Target, a viral CYTH domain-containing protein: MQIKKITDINGRVTYKVDRAEILFRNFAGAEGRYNAKGKRNFNLKLDKDSAKMLEEDGFNVRYLQPREEGDEPLPILKINVNMESNRPPLVEYKNDHGIKQLDENTIIKLDDADFKELHIEFSPYHREDTTTAWANKIQAVVEEDEFESRFYDVPDSSANTMTFARVNKHEDE

Starting design, a 66-residue minibinder: QSSEEFLRYQLEIWDLLDEYPIPRNEQEERARQQLFALKDKLQRGEPLTEAEQRQLDEIERFLRRR

Co-folded model of the target and the binder:
């Protein structure tokens, strides 16, 4: 993975993660013993340098101990996804047949996807002494099930026109 | 207990501890102490027994009702 911290001209911080690996995804917001209904999230796996940077920036990085004795702790960060905001994250789904944008009804496709590549952009939400992470952009390159038809339309160039992110999704929580 | 479940229990315990950081009464304080004990066991590489898995479920339900 590669992670870059980017500060724009207005002082807004964004983190771009190339070739992300994730755990315990719940893009559908399914209720379970681990998740309240409607809460969409996943856990980003971190290397040591990224974990240190994110902790210094105030994020709640967690260290999971693998079961195998002698294995190194696994740093992770929960990334929250708000598809119900007035500016939801841009979610792109690419397979061998084209690219489409996912919405709150179709993002469930990522829960069972086999990622060839996954790229994540997220921003901090600061509140007193806590900082949470919220997805701005998710770009998934996936392996398709062989039974999937070619019913996907090729998305327009909306990802290439780059909607200027005036981010209001952090305030929905 | 699979390797994935082993990591999942640790994450669940940390979510509960972070979501309910300040106990409001003795029952919540005891629930937090039990969460720390379960987490410590997992951190030593020891999987949760079925009874301990049920204990975690009960703690989770108790705290989420708050």
């Amino acid at each position: 993975m590669q992670i870059k911290k980017i500060t724009d001209i207005n002082g807004r911080v964004t983190y771009k993660v190339d070739r992300a690996e994730i755990l315990f995804r719940n893009f559908a917001g399914a209720e379970g013993r681990y998740n309240a209904k409607g809460k969409r999230n996943f856990n980003l796996k971190l290397d040591k340098d990224s974990a240190k940077m994110l902790e210094e920036d105030g994020f709640n990085v967690r260290y999971l101990q693998p079961r195998e004795e002698g294995d190194e702790p696994l740093p992770i960060l929960k990334i929250n996804v708000n598809m119900e905001s007035n500016r939801p994250p841009l979610v792109e789904y690419k397979n061998d047949h084209g690219i489409k944008q996912l919405d709150e009804n179709t993002i469930i496709k990522l829960d069972d996807a086999d990622f060839k590549e996954l790229h994540i952009e997220f921003s901090p939400y600061h509140r007193e002494d806590t900082t949470t992470a919220w997805a701005n952009k998710i770009q998934a390159v996936v392996e398709e099930d062989e039974f999937e038809s070619r019913f996907y339309d090729v998305p327009d160039s909306s990802a290439n026109t780059m909607t200027f992110a005036r981010v209001n999704k952090h305030e929905d929580e | 207990q699979s390797s994935e479940e082993f990591l999942r229990y640790q994450l669940e315990i940390w979510d509960l501890l972070d979501e309910y950081p300040i106990p409001r009464n003795e029952q919540e304080e005891r629930a937090r102490q039990q969460l720390f004990a379960l987490k410590d066991k997992l951190q030593r590489g020891e999987p949760l027994t079925e009874a301990e898995q049920r204990q975690l479920d009960e703690i989770e339900r108790f705290l989420r009702r708050r």

The site combines target strand residues, including Arg62, Tyr63, Leu64 and Lys78, with loops carrying Phe24, Arg33, Tyr34 and the stretch from Gln65 to Asp71. The binder meets it mainly through its first helix. Every structure and binding outcome here is a computational prediction, not a measurement.

Each round mutates the incumbent, the best binder design so far, and is judged against it.

## Round 1

Q: What happens with Glu4 to Asp, Asp15 to Pro and Leu56 to Lys?

A: The variant is a much poorer predicted binder, with no reliable placement on the target. Asp15 had salt bridges to target Arg62 and Lys78. Proline removes that charge and may distort the first helix, though the other mutations could contribute.

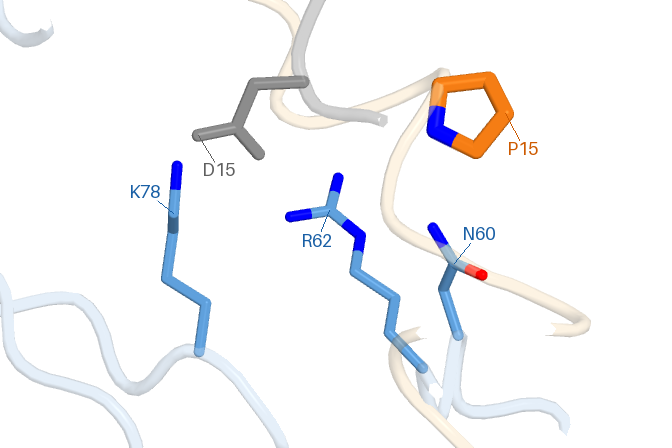
Asp15 to Pro, overlaid on the earlier pose near target Arg62 and Lys78, with the old side chain gray, the new orange and target residues blue. The close-ups each come from a single predicted structure, whose polar contacts are dashed; the discussion ignores those that don't recur across predictions.

## Round 2

Q: How does Trp14 to Tyr fare?

A: It is a better predicted binder and becomes the incumbent. Tryptophan lay against target Arg62 and Tyr63. Tyrosine rests on Arg62 and Leu64 and hydrogen-bonds to the Tyr63 backbone, as binder Gln43 now does too. A smaller, hydroxyl-bearing ring seems to suit this strand.

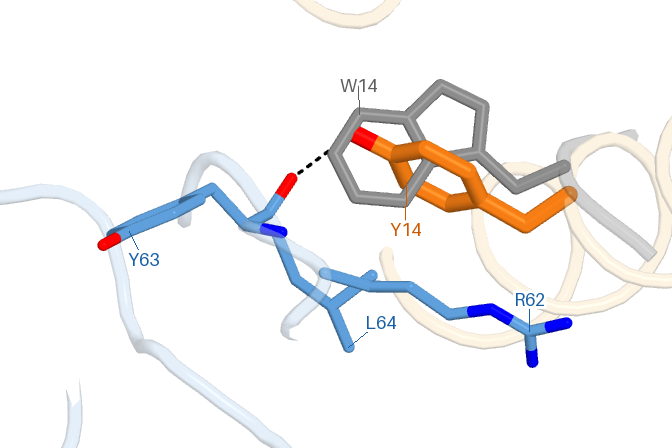
Trp14 to Tyr beside target Arg62, Tyr63 and Leu64.

## Round 3

Q: What about Gln1 to Met, Glu4 to Ser and Gln10 to Glu?

A: These make a much poorer predicted binder, whose position is uncertain. Gln10 sat against target Leu64 and Gln65, hydrogen-bonding to the latter's backbone. Glutamate lacks the amide's hydrogen-bond donor, one possible cause.

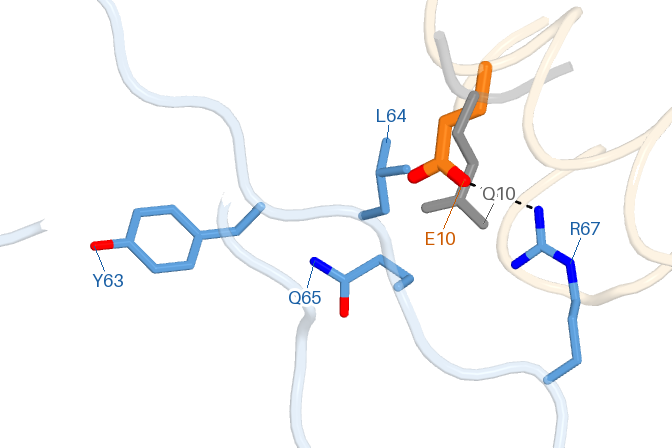
Gln10 to Glu near target Leu64 and Gln65.

## Round 4

Q: What comes of Phe6 to Trp, Asp57 to Asn and Glu60 to Gln?

A: The result is a poorer predicted binder. Trp6 still covers target Pro66 and Arg67 and adds a hydrogen bond to the Gln65 backbone, while Gln60 bonds to target Arg33's backbone. However, position 57 trades its Arg33 salt bridge for a hydrogen bond, and binder Pro47 leaves Arg67. Blame cannot be apportioned.

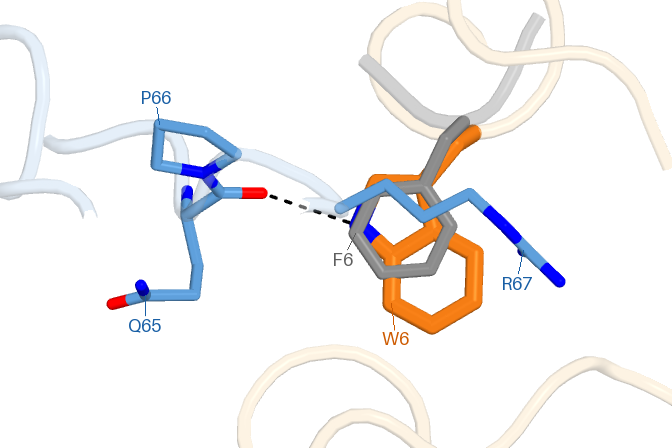
Phe6 to Trp with target Gln65, Pro66 and Arg67.

## Round 5

Q: And Phe6 to Leu, Leu7 to Glu, Tyr14 to Phe and Leu16 to Val?

A: This is a much poorer predicted binder, with no dependable pose. Glu7 brings charge where leucine met the target's hydrophobic Phe24 and Leu64, and Phe14 lacks tyrosine's hydroxyl. Either might matter.

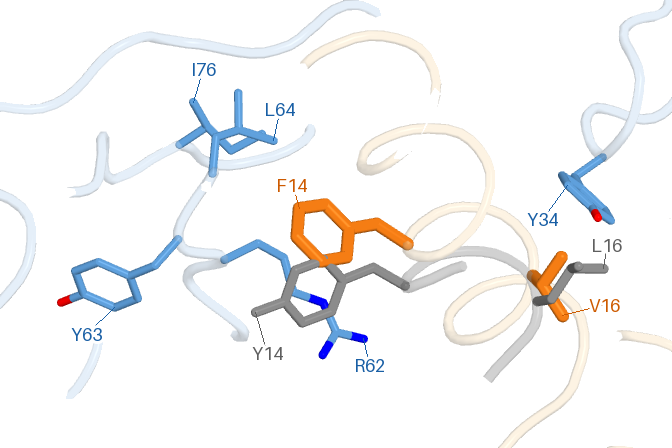
Tyr14 to Phe and Leu16 to Val, with target Tyr34, Arg62, Tyr63 and Leu64.

## Round 6

Q: What does Phe6 to Gln do?

A: It gives a poorer predicted binder. Glutamine reaches target Arg67 but not Pro66, and binder Pro47 and Leu11 lose their contacts with target Arg67 and Asn43, respectively. A polar amide may fit this loop less well than a nonpolar side chain.

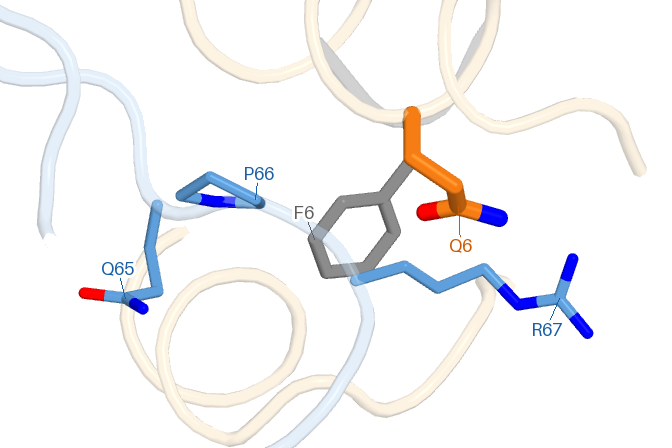
Phe6 to Gln near target Pro66 and Arg67.

## Round 7

Q: How does Leu7 to Lys compare?

A: The lysine version is a poorer predicted binder. It still lies against target Phe24 and Leu64, so the likely cost is placing a charge beside hydrophobic groups.

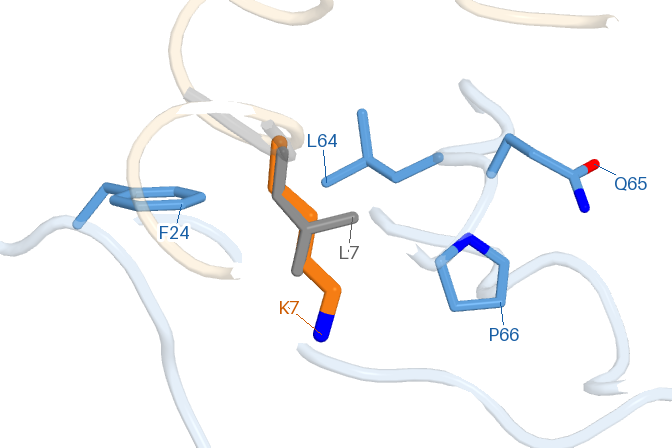
Leu7 to Lys beside target Phe24 and Leu64.

## Round 8

Q: What follows from Arg64 to Lys?

A: It is a comparable predicted binder, and the incumbent stays. This third-helix arginine only grazes the target loop from Arg33 to Ala36. Lysine keeps the charge and brushes Arg33, so little seems at stake.

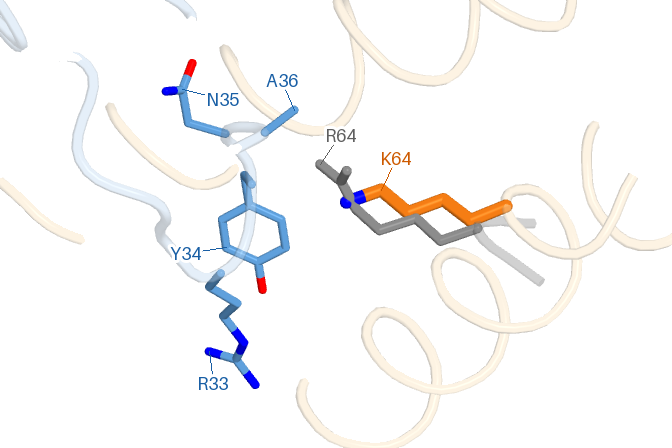
Arg64 to Lys near target Arg33 through Ala36.

## Round 9

Q: What about Leu7 to Lys, Gln10 to Arg and Pro47 to Ala?

A: Together they yield a much poorer predicted binder that cannot be placed reliably. Lys7 was already unfavorable alone. Disturbing Gln10's hold on target Gln65 and Pro47's on target Arg67 may compound the damage.

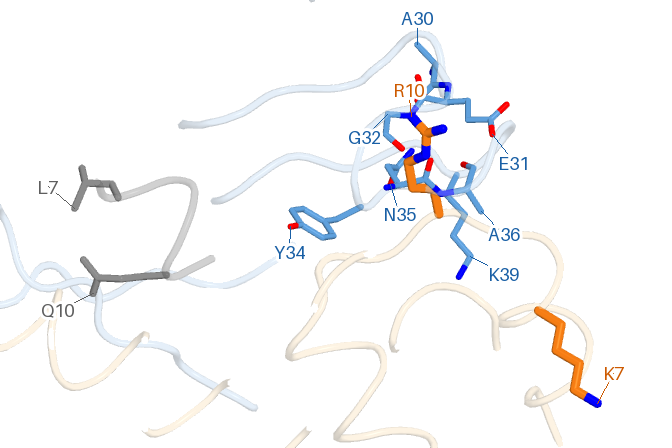
Gln10 to Arg and Leu7 to Lys, overlaid on the earlier pose, with target Tyr34, Asn35 and Lys39.

## Round 10

Q: What does Gly45 to Arg change?

A: A better predicted binder emerges and takes over as incumbent. This loop glycine had no lasting target contact, whereas arginine reaches target Gln65 and Glu69. Its length extends the interface, and its charge plausibly suits a loop also carrying Glu68 and Asp71.

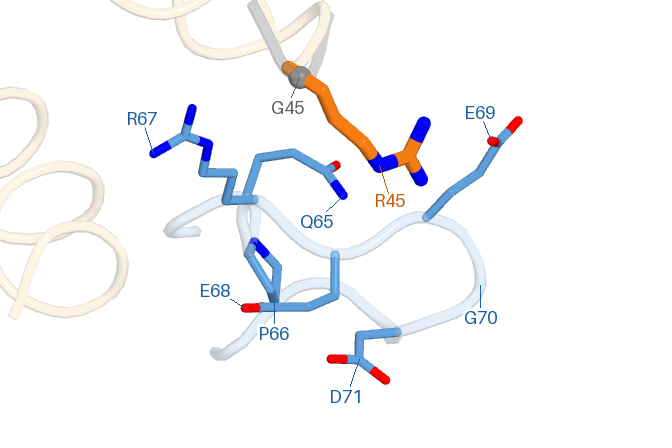
Gly45 to Arg beside the target loop from Gln65 to Asp71.

## Round 11

Q: How do Arg8 to Tyr, Asp15 to Lys and Pro47 to Asn fare?

A: They produce a much poorer predicted binder with no settled pose. Arg8 had rested on target Phe24 and Tyr34. Lys15 reverses the charge facing target Arg62 and Lys78, making repulsion a reasonable but unproven explanation.

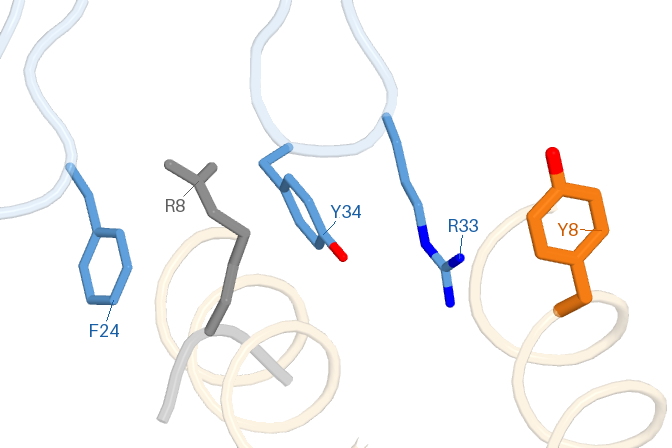
Arg8 to Tyr, overlaid on the earlier pose, with target Phe24, Arg33 and Tyr34.

## Round 12

Q: What happens with Glu4 to Tyr, Glu12 to Ile and Glu60 to Ala?

A: The trio is a better predicted binder and becomes the incumbent. Tyr4 takes glutamate's place against target Phe24. Ile12 gives up a salt bridge to target Arg33 but stays on Tyr34, which Ala60 now also contacts. Binder Arg64 gains a hydrogen bond to target Gly32's backbone. The aromatic rings may prefer uncharged neighbors, though no mutation earns individual credit.

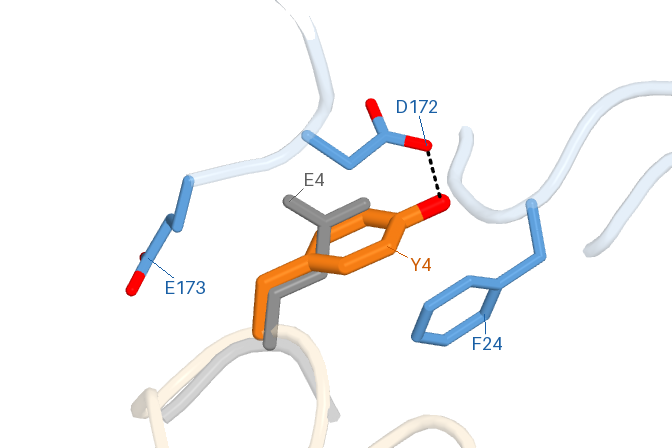
Glu4 to Tyr with target Phe24, Asp172 and Glu173.

## Round 13

Q: And Phe6 to Glu, Arg8 to Gln, Ile12 to Val and Gln43 to Arg?

A: This set is a much poorer predicted binder. Glu6 forms a salt bridge with target Arg67 but leaves Pro66, and Arg43 loses the hydrogen bond to target Tyr63's backbone. Binder Gln1 also lets go of Arg67. With Gln8 and Val12 still on the target's aromatic rings, those losses are plausible suspects.

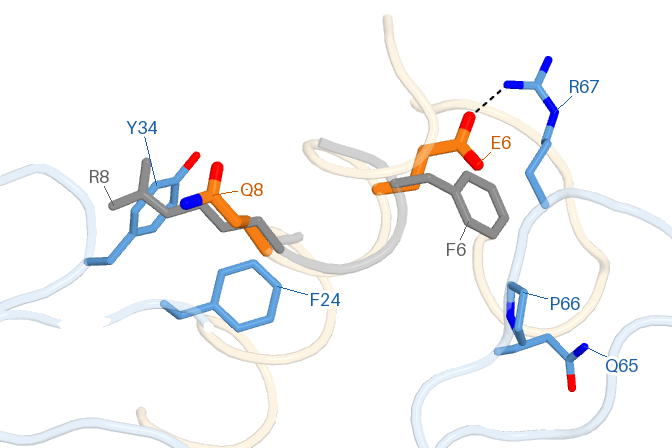
Phe6 to Glu and Arg8 to Gln, with target Phe24, Tyr34, Pro66 and Arg67.

## Round 14

Q: What does Phe6 to Leu do alone?

A: Leucine makes a poorer predicted binder. It keeps target Arg67 but misses Pro66, and binder Arg64 loses its bond to target Gly32. Shape may matter here as well as hydrophobicity.

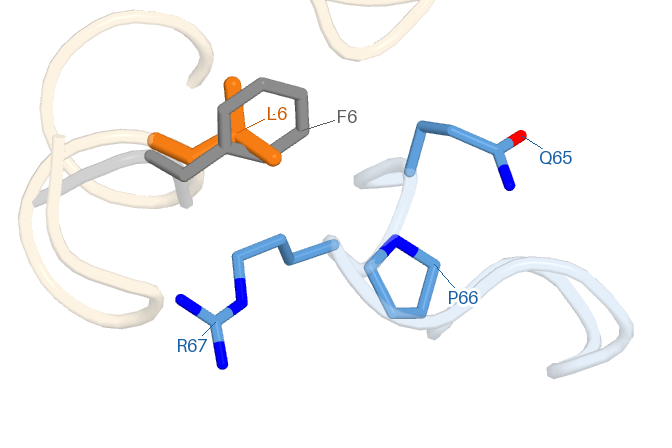
Phe6 to Leu near target Pro66 and Arg67.

## Round 15

Q: What comes of Ser2 to Leu, Gln10 to Glu, Ala60 to Ile and Arg64 to Lys?

A: The outcome is a much poorer predicted binder, its placement unresolved. Glu10 again removes the amide beside target Gln65, and the bulkier Ile60 might crowd target Tyr34. Neither is tested separately.

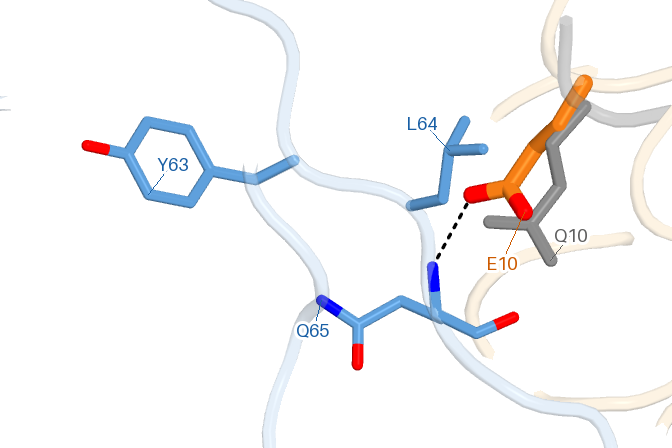
Gln10 to Glu with target Tyr63, Leu64 and Gln65.

## Round 16

Q: How does Asp57 to Ala compare?

A: It is about as good a predicted binder, so Asp57 stays. Alanine gives up a salt bridge to target Arg33 and a hydrogen bond to target Tyr34. Perhaps those bonds barely repay the cost of drawing aspartate away from water.

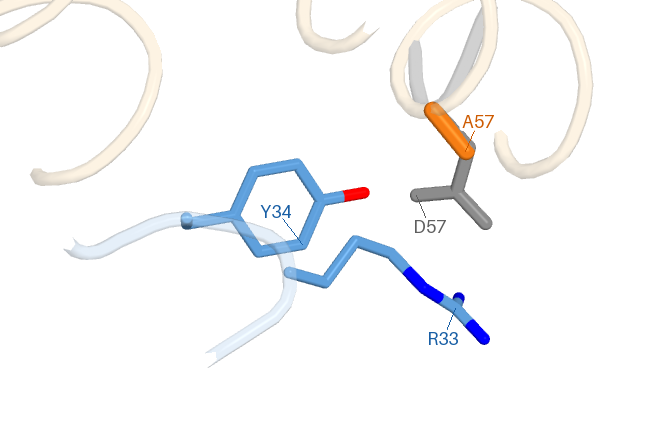
Asp57 to Ala beside target Arg33 and Tyr34.

## Round 17

Q: What about Phe6 to Met?

A: Methionine gives a similar predicted binder, and the incumbent stands. Like glutamine and leucine, it contacts target Arg67 without Pro66, so the contacts don't explain the difference. Its flexible, nonpolar chain may simply fit better.

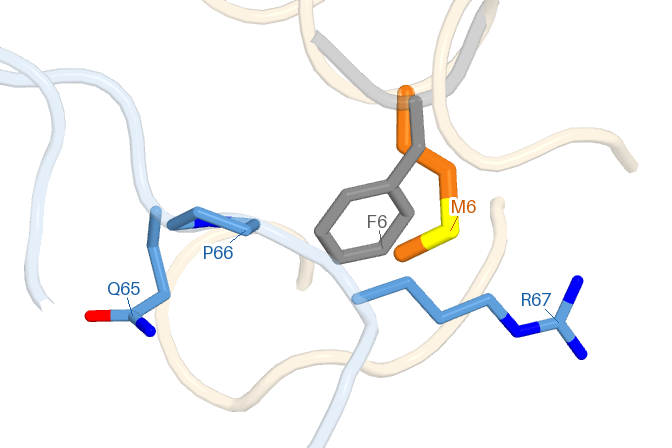
Phe6 to Met near target Pro66 and Arg67.

## Round 18

Q: What follows from Tyr9 to Phe, Leu11 to Ala, Lys39 to Leu and Pro47 to Asp?

A: They give a better predicted binder, the new incumbent. Asp47 turns a glancing contact with target Arg67 into a salt bridge. Ala11 stays on target Phe24, Phe9 skims target Tyr34, and Leu39 makes no lasting contact.

Meanwhile, binder Leu7 leaves Phe24, Tyr14 loses its bond to target Tyr63, and Asp15 its bridge to target Arg62. The new charge pair may outweigh these losses, but it is not isolated.

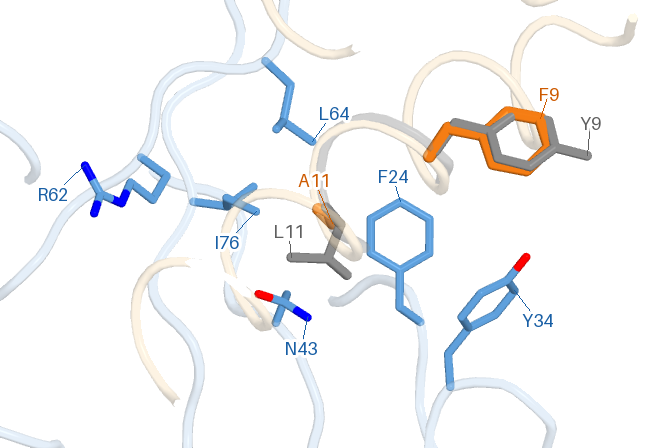
Leu11 to Ala and Tyr9 to Phe, with target Phe24, Tyr34 and Leu64.

## Round 19

Q: How do Gln10 to Lys, Glu19 to Leu and Arg64 to Lys fare?

A: The combination is a much poorer predicted binder. Lys10 still bonds to target Gln65's backbone but no longer packs against Leu64 and Gln65. Leu19 forfeits a salt bridge to target Lys39, and binder Gln43 loses target Tyr63. Lys64 shifts its backbone partner from target Tyr34 to Gly32; since that mutation was neutral earlier, the others look more suspect.

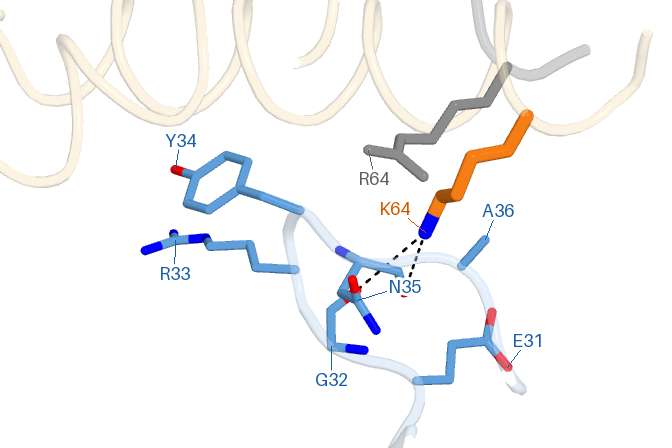
Arg64 to Lys beside the target loop from Glu31 to Ala36.

## What this target wants

The best design comes from round 18 and includes the mutations from rounds 2, 10 and 12. It is a far better predicted binder than the start, with a confidently modelled interface.

Final design: QSSYEFLRFQAIIYDLLDEYPIPRNEQEERARQQLFALLDKLQRREDLTEAEQRQLDEIARFLRRR

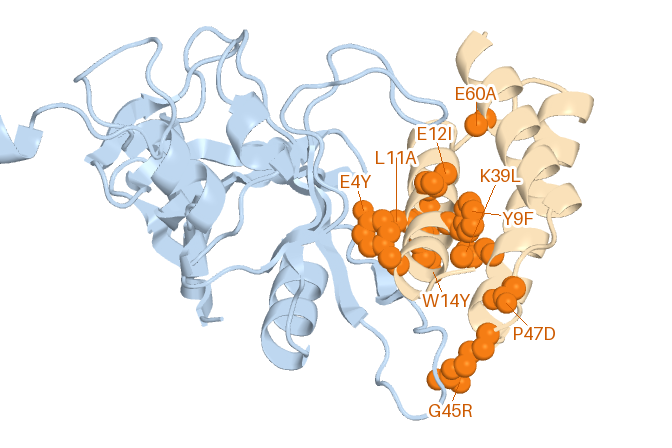
The final complex, target pale blue and binder pale orange, with side chains that differ from the start as orange spheres.

Along the target's strands, the predictions favor binder Tyr14 against Arg62 and Leu64, Leu7 against Leu64, and Gln10 and Gln43 bonding to the backbone. Acidic Asp15, Asp18 and Glu19 pair with target Lys78, Arg62 and Lys39, respectively.

At the target's Gln65 loop, they favor phenylalanine or methionine at binder position 6 and a long, basic Arg45. Around target Phe24 and Tyr34, they lean toward uncharged Tyr4, Ala11, Ile12 and Ala60. These, like Asp47 opposite target Arg67, have support only in combination. Binder Asp57 appears dispensable despite its salt bridge.

The predictions argue against lysine at binder position 7 and glutamine or leucine at 6. Replacing Gln10 or Asp15 also looks risky: every such variant is a much poorer predicted binder, although each carries other mutations too.